The target was the cysteine-rich CPCC domain-containing protein from Methylobacterium.

Target sequence: MGQNRTSTEGASRKVTFLGRGLGLRSPTKLTLLVCPLCSQRNGDRMAEKGVCEWCAYEPAERDEEPFGTER

Starting antibody Fv, numbered sequentially along each chain: VH: QVQLVQSGAEVKKPGASVKVSCKGSGYTFTKRFMHWVRQAPGQRLEWIGEILPKSGKPYYNQKFKGRVTLTVDISASTAYMELSSLRSEDTAVYYCARYYHSFRTYSGFDVWGQGTLVTVSS VL: DVVMTQSPLSLPVTPGEPASISCRSSQSLVDSYESYYFNWYLQKPGQSPQLLIYGVSNRASGVPDRFSGSGSGTDFTLKISRVEAEDVGVYYCMQGNKDQDTFGQGTKVEIK

The two are predicted to dock like this:
């Protein structure tokens, strides 16, 4: 069981990108909390856009994995 | 020198469309959001929307939904704002502005274009 | 939408005297990481806006130290310790924390 509980478990699930970063995936969007490229935390507004506010990186959907996926 | 240079003033009739260009230079165009802001005579600044040049993905102020289109031409380092179905209340100076942030603290519109006056009159 | 309300809207000042501009947001601006994307811009007559203060209290490059910003939550203040003739123009607060960027109405600072 690799999935940690969060206050939002019922609405979305935690994901990583090839073992890096942190996002919240819902059926309609990705909220990018931590950039998988530069490791910086996003502010709330940019997180809702799914883009790193620091380096403008957009995570590839093909790299997305459930949180806790072994690499 | 970071610069944003906009296209010239335009006079339009109601119902027409206008397309304003904004050419960026002196920085990596694809690494910064480009924003559009307008200012009608005597009024406050009003945010229109933003676009991430690398993906071309736009985000719009809902007030303008359906009438505004933001695009980019990466090879020309140029952003465009097109506003359709013009009304007299769309008469304003239209600005492009670069969104810039530094580590943890600096987040704002640090470079603005010179502005493009769009006049909508019959 | 977050509504930003400035006061006063008109501020005639005597050179050398202090000035203070208030900006209030309709909702708290702090994000989950307690960061503020709250800025002040100055638009001098006939010019594009220019960034004056970012992140509530940090002066942009080249801005004199007579300008200072403060505030938190919903209440923010810009102070000019000694107004100079070159400080005339319209001052706008702006929030970038929530949804869409929104600006205050502007405060016109002019020499009386």
């Amino acid at each position: 069981m690799g999935q940690n509980r969060t206050s939002t478990e019922g609405a979305s699930r935690k994901v990583t990108f090839l073992g890096r970063g942190l996002g919240l995936r819902s059926p309609t969007k990705l909220t990018l909390l931590v950039c998988p490229l530069c490791s910086q935390r996003n502010g709330d507004r940019m997180a809702e856009k799914g883009v790193c506010e620091w380096c403008a990186y957009e995570p590839a959907e093909r790299d997305e994995e459930p949180f806790g996926t072994e690499r | 020198q970071v610069q944003l240079v906009q296209s010239g003033a335009e006079v339009k009739k109601p119902g027409a469309s206008v397309k304003v260009s904004c050419k960026g230079s002196g920085y990596t165009f694809t690494k910064r959001f480009m924003h559009w802001v307008r200012q009608a005579p005597g009024q406050r600044l009003e945010w229109i929307g933003e676009i991430l040049p690398k993906s071309g993905k736009p985000y719009y102020n809902q007030k303008f939904k359906g009438r505004v289109t933001l695009t980019v031409d990466i090879s020309a380092s140029t952003a465009y704002m097109e506003l359709s179905s013009l009304r007299s209340e769309d008469t304003a100076v239209y600005y492009c502005a670069r969104y810039y942030h530094s580590f943890r603290t600096y987040s704002g519109f640090d470079v603005w274009g010179q502005g493009t006056l769009v006049t909508v009159s019959s | 939408d977050v509504v930003m309300t400035q006061s006063p809207l008109s501020l005639p000042v005597t050179p050398g005297e202090p000035a203070s501009i208030s900006c209030r947001s309709s909702q708290s601006l702090v994000d989950s990481y307690e960061s503020y994307y709250f800025n002040w811009y100055l638009q001098k007559p006939g010019q594009s806006p220019q960034l004056l203060i970012y992140g509530v209290s940090n002066r942009a490059s080249g801005v004199p130290d007579r300008f200072s910003g403060s505030g938190s939550g919903t209440d923010f203040t810009l102070k000019i310790s000694r107004v100079e003739a070159e400080d005339v123009g319209v001052y706008y607060c702006m929030q970038g924390n929530k949804d869409q960027d929104t600006f205050g109405q502007g405060t016109k600072v002019e020499i009386k």

All structures and binding changes here were predicted by a model, not measured.

In silico, D to E at light position 31 lowered affinity for the target. Neither the mutant nor the starting design could be placed reliably on the target, so contacts could not explain the loss.

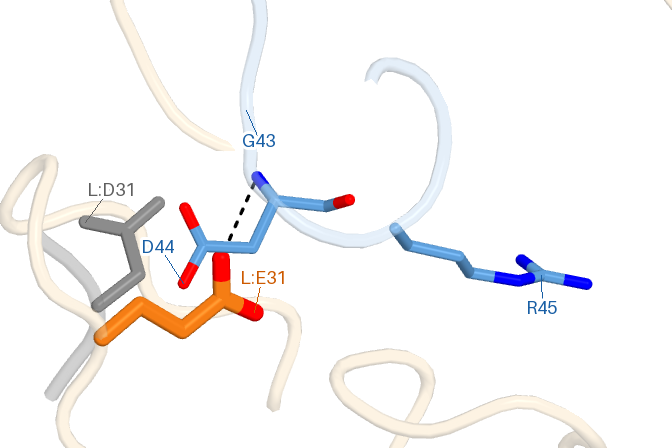
D to E at light position 31, with the old side chain gray, the new one orange and target G43, D44 and R45 blue. These views use one predicted model apiece and draw its polar contacts as dashes; the text follows the consensus of the predictions, so the two can differ.

With Y to E at heavy position 59, H to F at heavy 101, T to M at heavy 105 and D to Y at light 99 in place, predicted engagement was worse than for the starting design. The binding mode remained uncertain, and no mutation could be singled out.

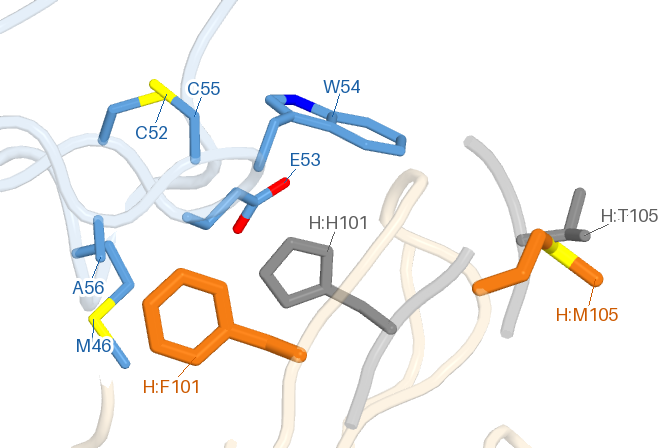
H to F at heavy 101 and T to M at heavy 105, with target M46 and C52 through A56.

E to G at heavy position 50 probably impaired binding, according to the model. It removed a negative charge from CDR-H2, but there was no dependable structure to interpret.

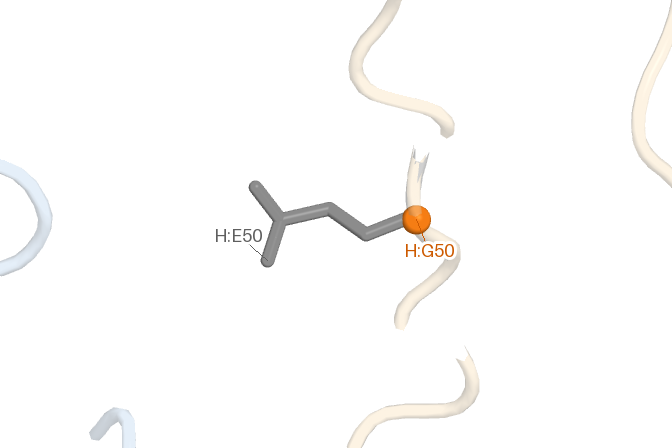
E to G at heavy 50, with the old binder laid onto the new pose.

For S to D at heavy position 55, with D to L at light 31, S to P at light 32 and D to E at light 101, the computed outcome was a loss. Placement was again uncertain, and the starting design remained the running best.

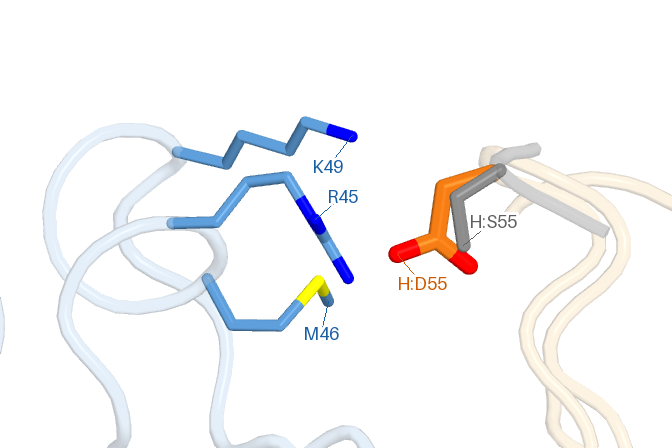
S to D at heavy 55, with the binders superimposed near target R45, M46 and K49.

Introducing Y to N at light position 33 was predicted to make binding tighter. A credible complex emerged, with light N33 in CDR-L1 resting against target R41. The small amide may have fitted where the aromatic ring could not. This mutant became the running best.

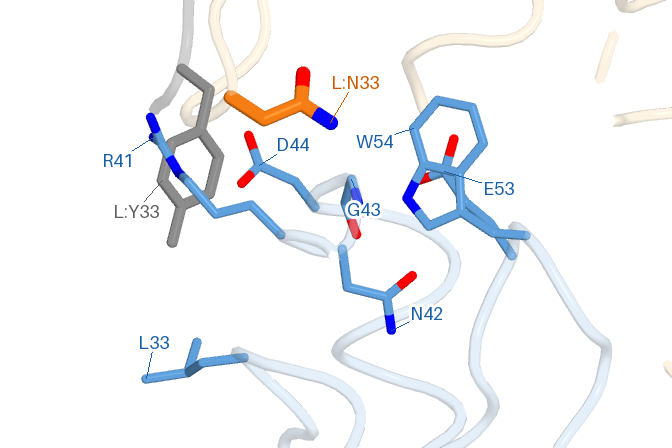
Y to N at light 33, with target R41 through D44, E53 and W54.

The binder with S to N at heavy position 102, D to Y at light 31, K to P at light 98 and Q to L at light 100 was a far weaker predicted hit than the running best, and lost its defined placement. Light D31 had lain against target G43 and D44, hydrogen bonding to the latter's backbone, while the light K98 backbone had bonded to target R45. A bulky tyrosine or rigid proline could have disrupted these contacts. The other two positions had only grazed the target.

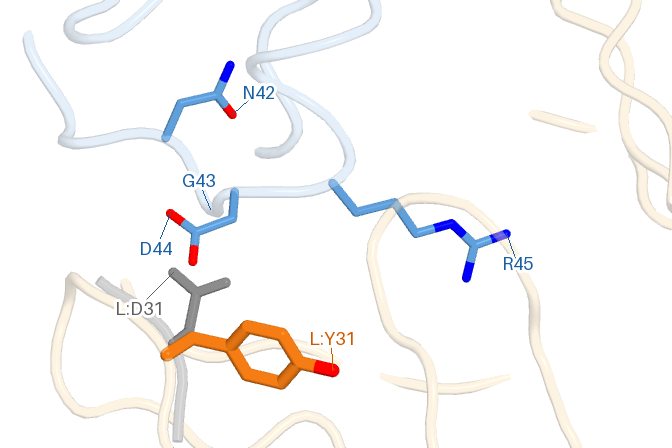
D to Y at light 31, laid onto the earlier pose beside target N42 through R45.

In silico, Y to S at heavy position 100, H to T at heavy 101, R to G at heavy 104 and N to L at light 97 together raised affinity. In CDR-H3, heavy H101 had contacted target E53 and W54, hydrogen bonding to the glutamate. Heavy T101 instead bonded to the backbone of target W54 while still packing against that residue. The other mutated positions made little or no contact.

Elsewhere, heavy F33 gained packing against target E53 and A56, and target E58 traded a salt bridge with heavy K57 for a hydrogen bond with heavy S55. Smaller CDR-H3 side chains may have let neighboring loops settle closer, though no mutation was tested alone. All four were carried forward.

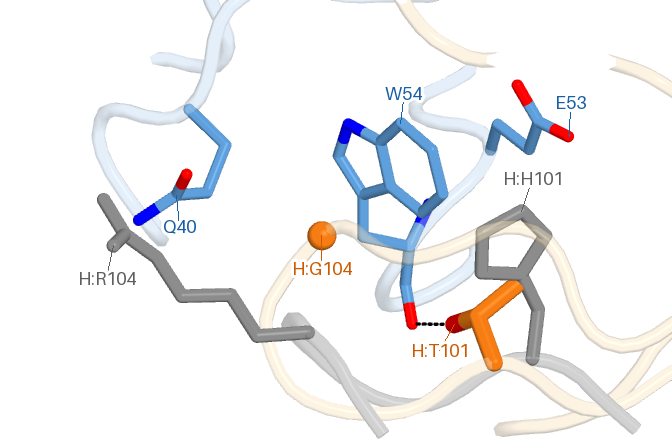
H to T at heavy 101 and R to G at heavy 104, with target Q40, E53 and W54.

With L to V at heavy position 52, S to I at heavy 55, Y to K at heavy 106 and K to R at light 98, modelled engagement was far worse than for the running best, and no reliable complex remained. Heavy L52 had packed against target V51, which valine might not reach as well. Isoleucine also lacked the hydroxyl that heavy S55 had offered target E58. Either could have contributed, as could the other mutations.

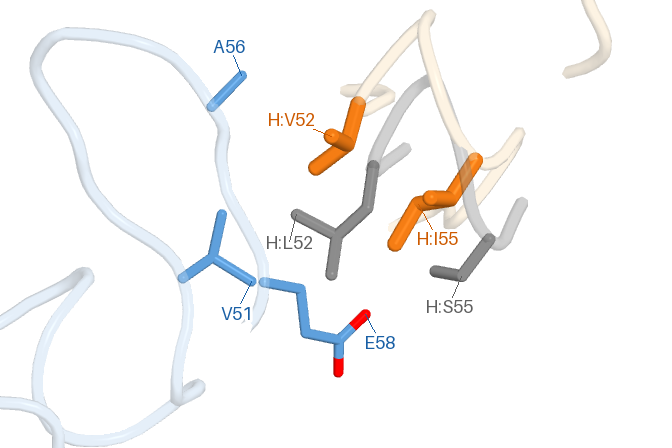
L to V at heavy 52 and S to I at heavy 55, with target V51, A56 and E58.

V to L at light position 30 probably improved binding, by the model's estimate, and joined the running best. Neither residue held a steady contact with the target, and light N33 lost its packing against target N42, so the contacts did not explain the gain.

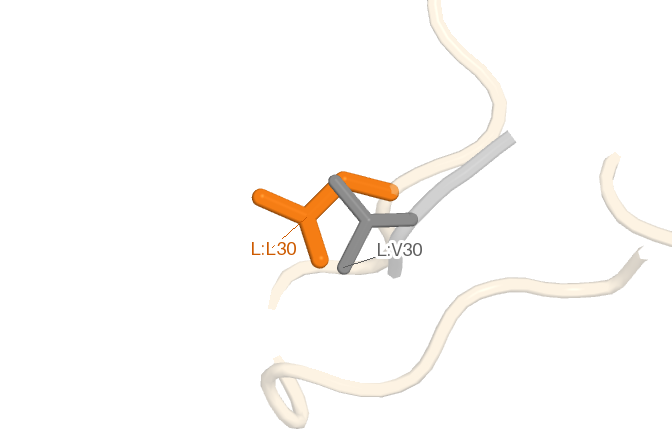
V to L at light 30.

The predicted outcome of F to P at heavy position 103 was a loss of engagement. Both residues merely brushed target Q40, so the cost may have come from proline restricting the CDR-H3 backbone.

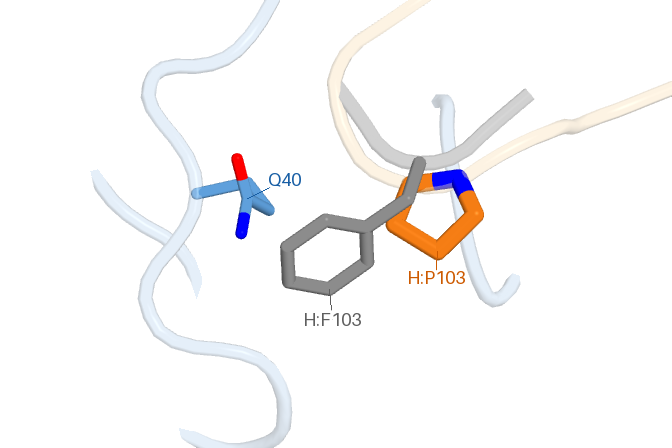
F to P at heavy 103, with target Q40.

Adding Q to P at light position 100 left expected binding about the same. Neither residue steadily touched the target, but neighbors in CDR-L3 rearranged their contacts. Light K98 and D99 lost backbone hydrogen bonds to target R45, while light D99 gained packing and a salt bridge with it. These changes may have cancelled out, and the mutation was not kept.

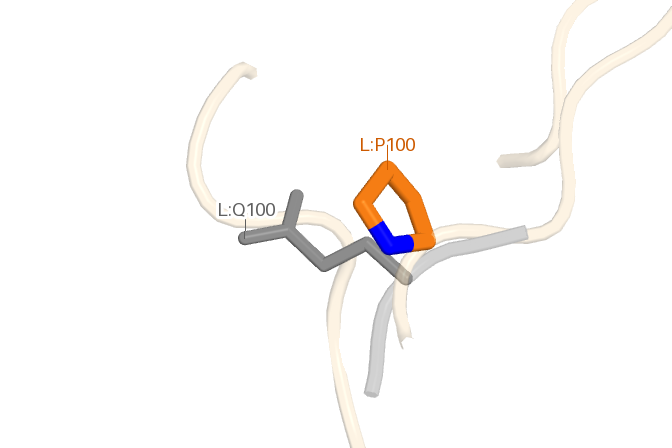
Q to P at light 100.

The binder with P to T at heavy position 58 was a weaker predicted hit than the running best. This position had no stable target contact in either form. Heavy P53 lost its packing against target A56, although heavy K57 regained its salt bridge with target E58 and light N33 met target R41. The proline may have helped hold CDR-H2 in shape.

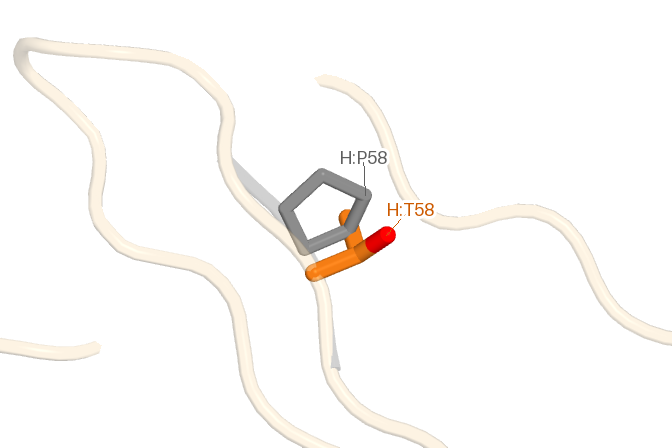
P to T at heavy 58.

In silico, the heavy chain mutations K to V at position 31, Y to I at 59, G to Q at 104 and Y to R at 106 lowered affinity sharply. Locally, little looked amiss: heavy V31 packed against target A56, heavy I59 kept the contact with target K49, and the CDR-H3 positions lost only glancing contacts. However, heavy F33 came away from target E53 and A56, and heavy E50 lost its salt bridge with target K49. These indirect losses plausibly outweighed any new packing.

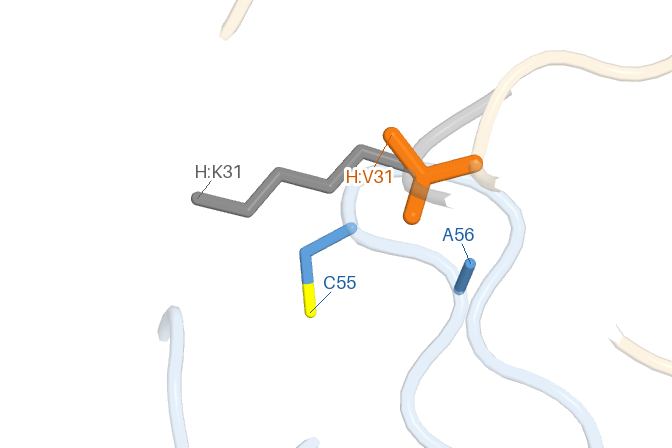
K to V at heavy 31, with target C55 and A56.

With K to D alone at heavy position 31, the target was predicted to be engaged worse than by the running best. This CDR-H1 lysine had grazed target C55 and A56. Aspartate grazed only the alanine, which also lost its packing with heavy P53. Reversing the charge may have been unfavorable in a region containing target E53 and E58.

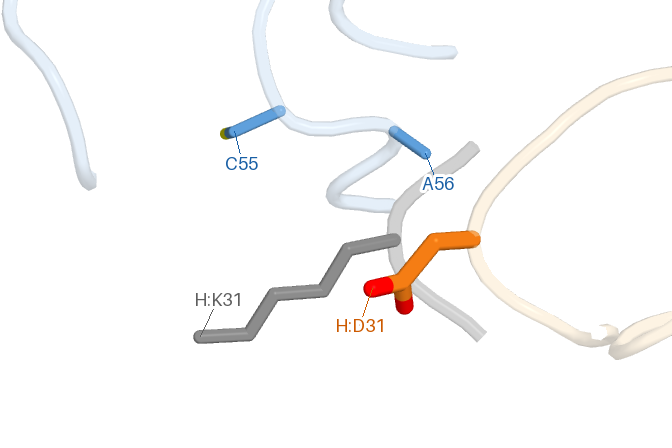
K to D at heavy 31, with target C55 and A56.

Combining F to Y at heavy position 33, F to M at heavy 103, T to K at heavy 105 and S to G at light 32 greatly impaired modelled binding, leaving no trustworthy pose. Heavy F33 had nestled among target M46, V51, E53 and A56, where an added hydroxyl might not fit. Glycine also removed the side chain through which light S32 had hydrogen bonded to target D44. The individual effects could not be separated.

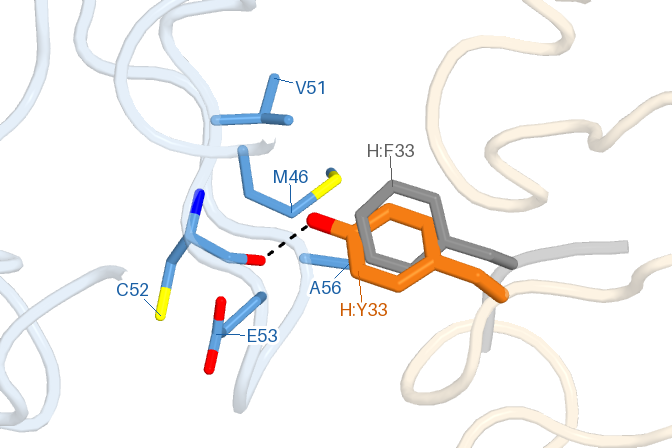
F to Y at heavy 33, with target M46, V51, C52, E53 and A56.

For E to D at heavy position 50, Y to H at heavy 106, S to R at light 32 and D to N at light 99, the computed outcome was a large loss. Heavy E50 had formed salt bridges with target R45 and K49, but the shorter aspartate reached only the lysine. Light N99 replaced a salt bridge to target K49 with a hydrogen bond and lost the backbone bond to target R45. Light R32 made new contacts but brought positive charge close to target R41. The pose shifted, and heavy F33 lost its hold on target E53 and A56. Poorer charge matching was a likely cause.

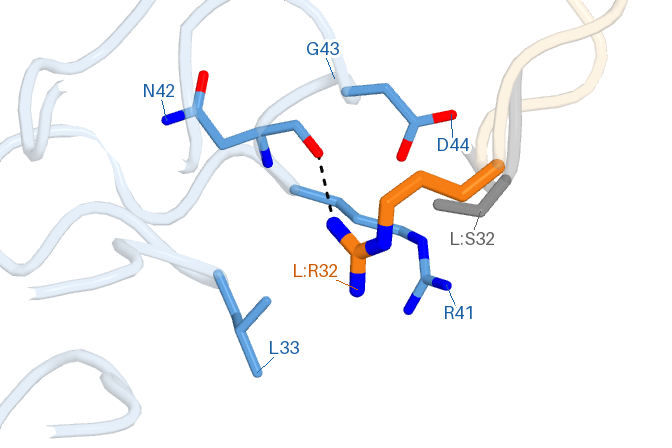
S to R at light 32, with target L33 and R41 through D44.

Adding L to Y at heavy position 52 was expected to make binding weaker. Tyrosine kept leucine's packing against target V51 and E58 and added a hydrogen bond to the backbone of target A56. Yet despite other new contacts nearby, heavy F33 lost target E53 and A56, and heavy P53 also lost that alanine. The larger ring may have displaced its neighbors.

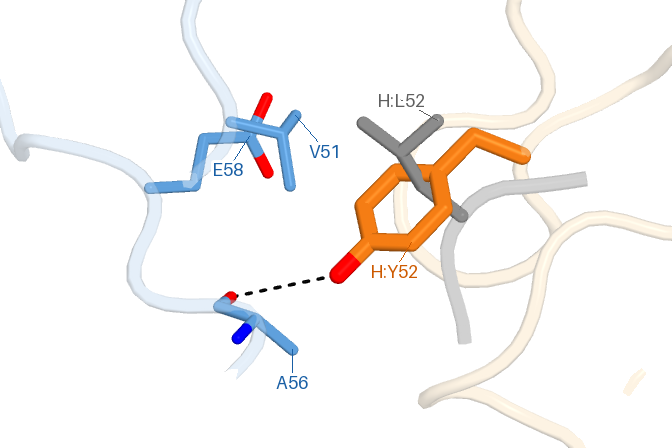
L to Y at heavy 52, with target V51, A56 and E58.

The best design overall carried light L30, N33 and L97 with heavy S100, T101 and G104. It was predicted to bind far better than the starting design, with moderate confidence in its interface.

Final sequence: VH: QVQLVQSGAEVKKPGASVKVSCKGSGYTFTKRFMHWVRQAPGQRLEWIGEILPKSGKPYYNQKFKGRVTLTVDISASTAYMELSSLRSEDTAVYYCARYSTSFGTYSGFDVWGQGTLVTVSS VL: DVVMTQSPLSLPVTPGEPASISCRSSQSLLDSNESYYFNWYLQKPGQSPQLLIYGVSNRASGVPDRFSGSGSGTDFTLKISRVEAEDVGVYYCMQGLKDQDTFGQGTKVEIK

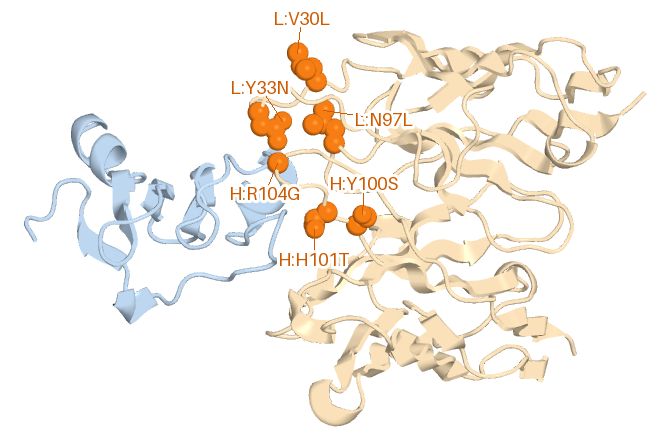
The whole final complex, with the target pale blue, the binder pale orange and side chains that differ from the start as orange spheres.

The predictions favored a binder that met target R45 and K49 with acidic side chains: heavy E50 reached both, light D101 paired with the arginine and light D99 with the lysine. CDR-L3 backbone bonds to target R45 and heavy Y59 packing against target K49 supported this arrangement. Beside it, they favored hydrophobic packing by heavy F33, L52 and P53 across target M46, V51 and A56.

Small polar side chains suited the surrounding hydrogen bonds, with light D31 and S32 at target D44, heavy S55 at target E58 and heavy T101 at target W54. The tyrosines heavy Y99 and light Y37 both packed against and bonded to target E53, though neither was varied. Asparagine at light 33 and leucine at light 30 were also favored, despite making no firm contact in the final complex.

The single mutants argued against glycine at heavy 50, tyrosine at heavy 52, aspartate at heavy 31, glutamate at light 31, proline at heavy 103 and threonine in place of heavy P58. More tentatively, the combined mutants argued against weakening the acidic cluster or disturbing the packing of heavy F33, even in exchange for new contacts.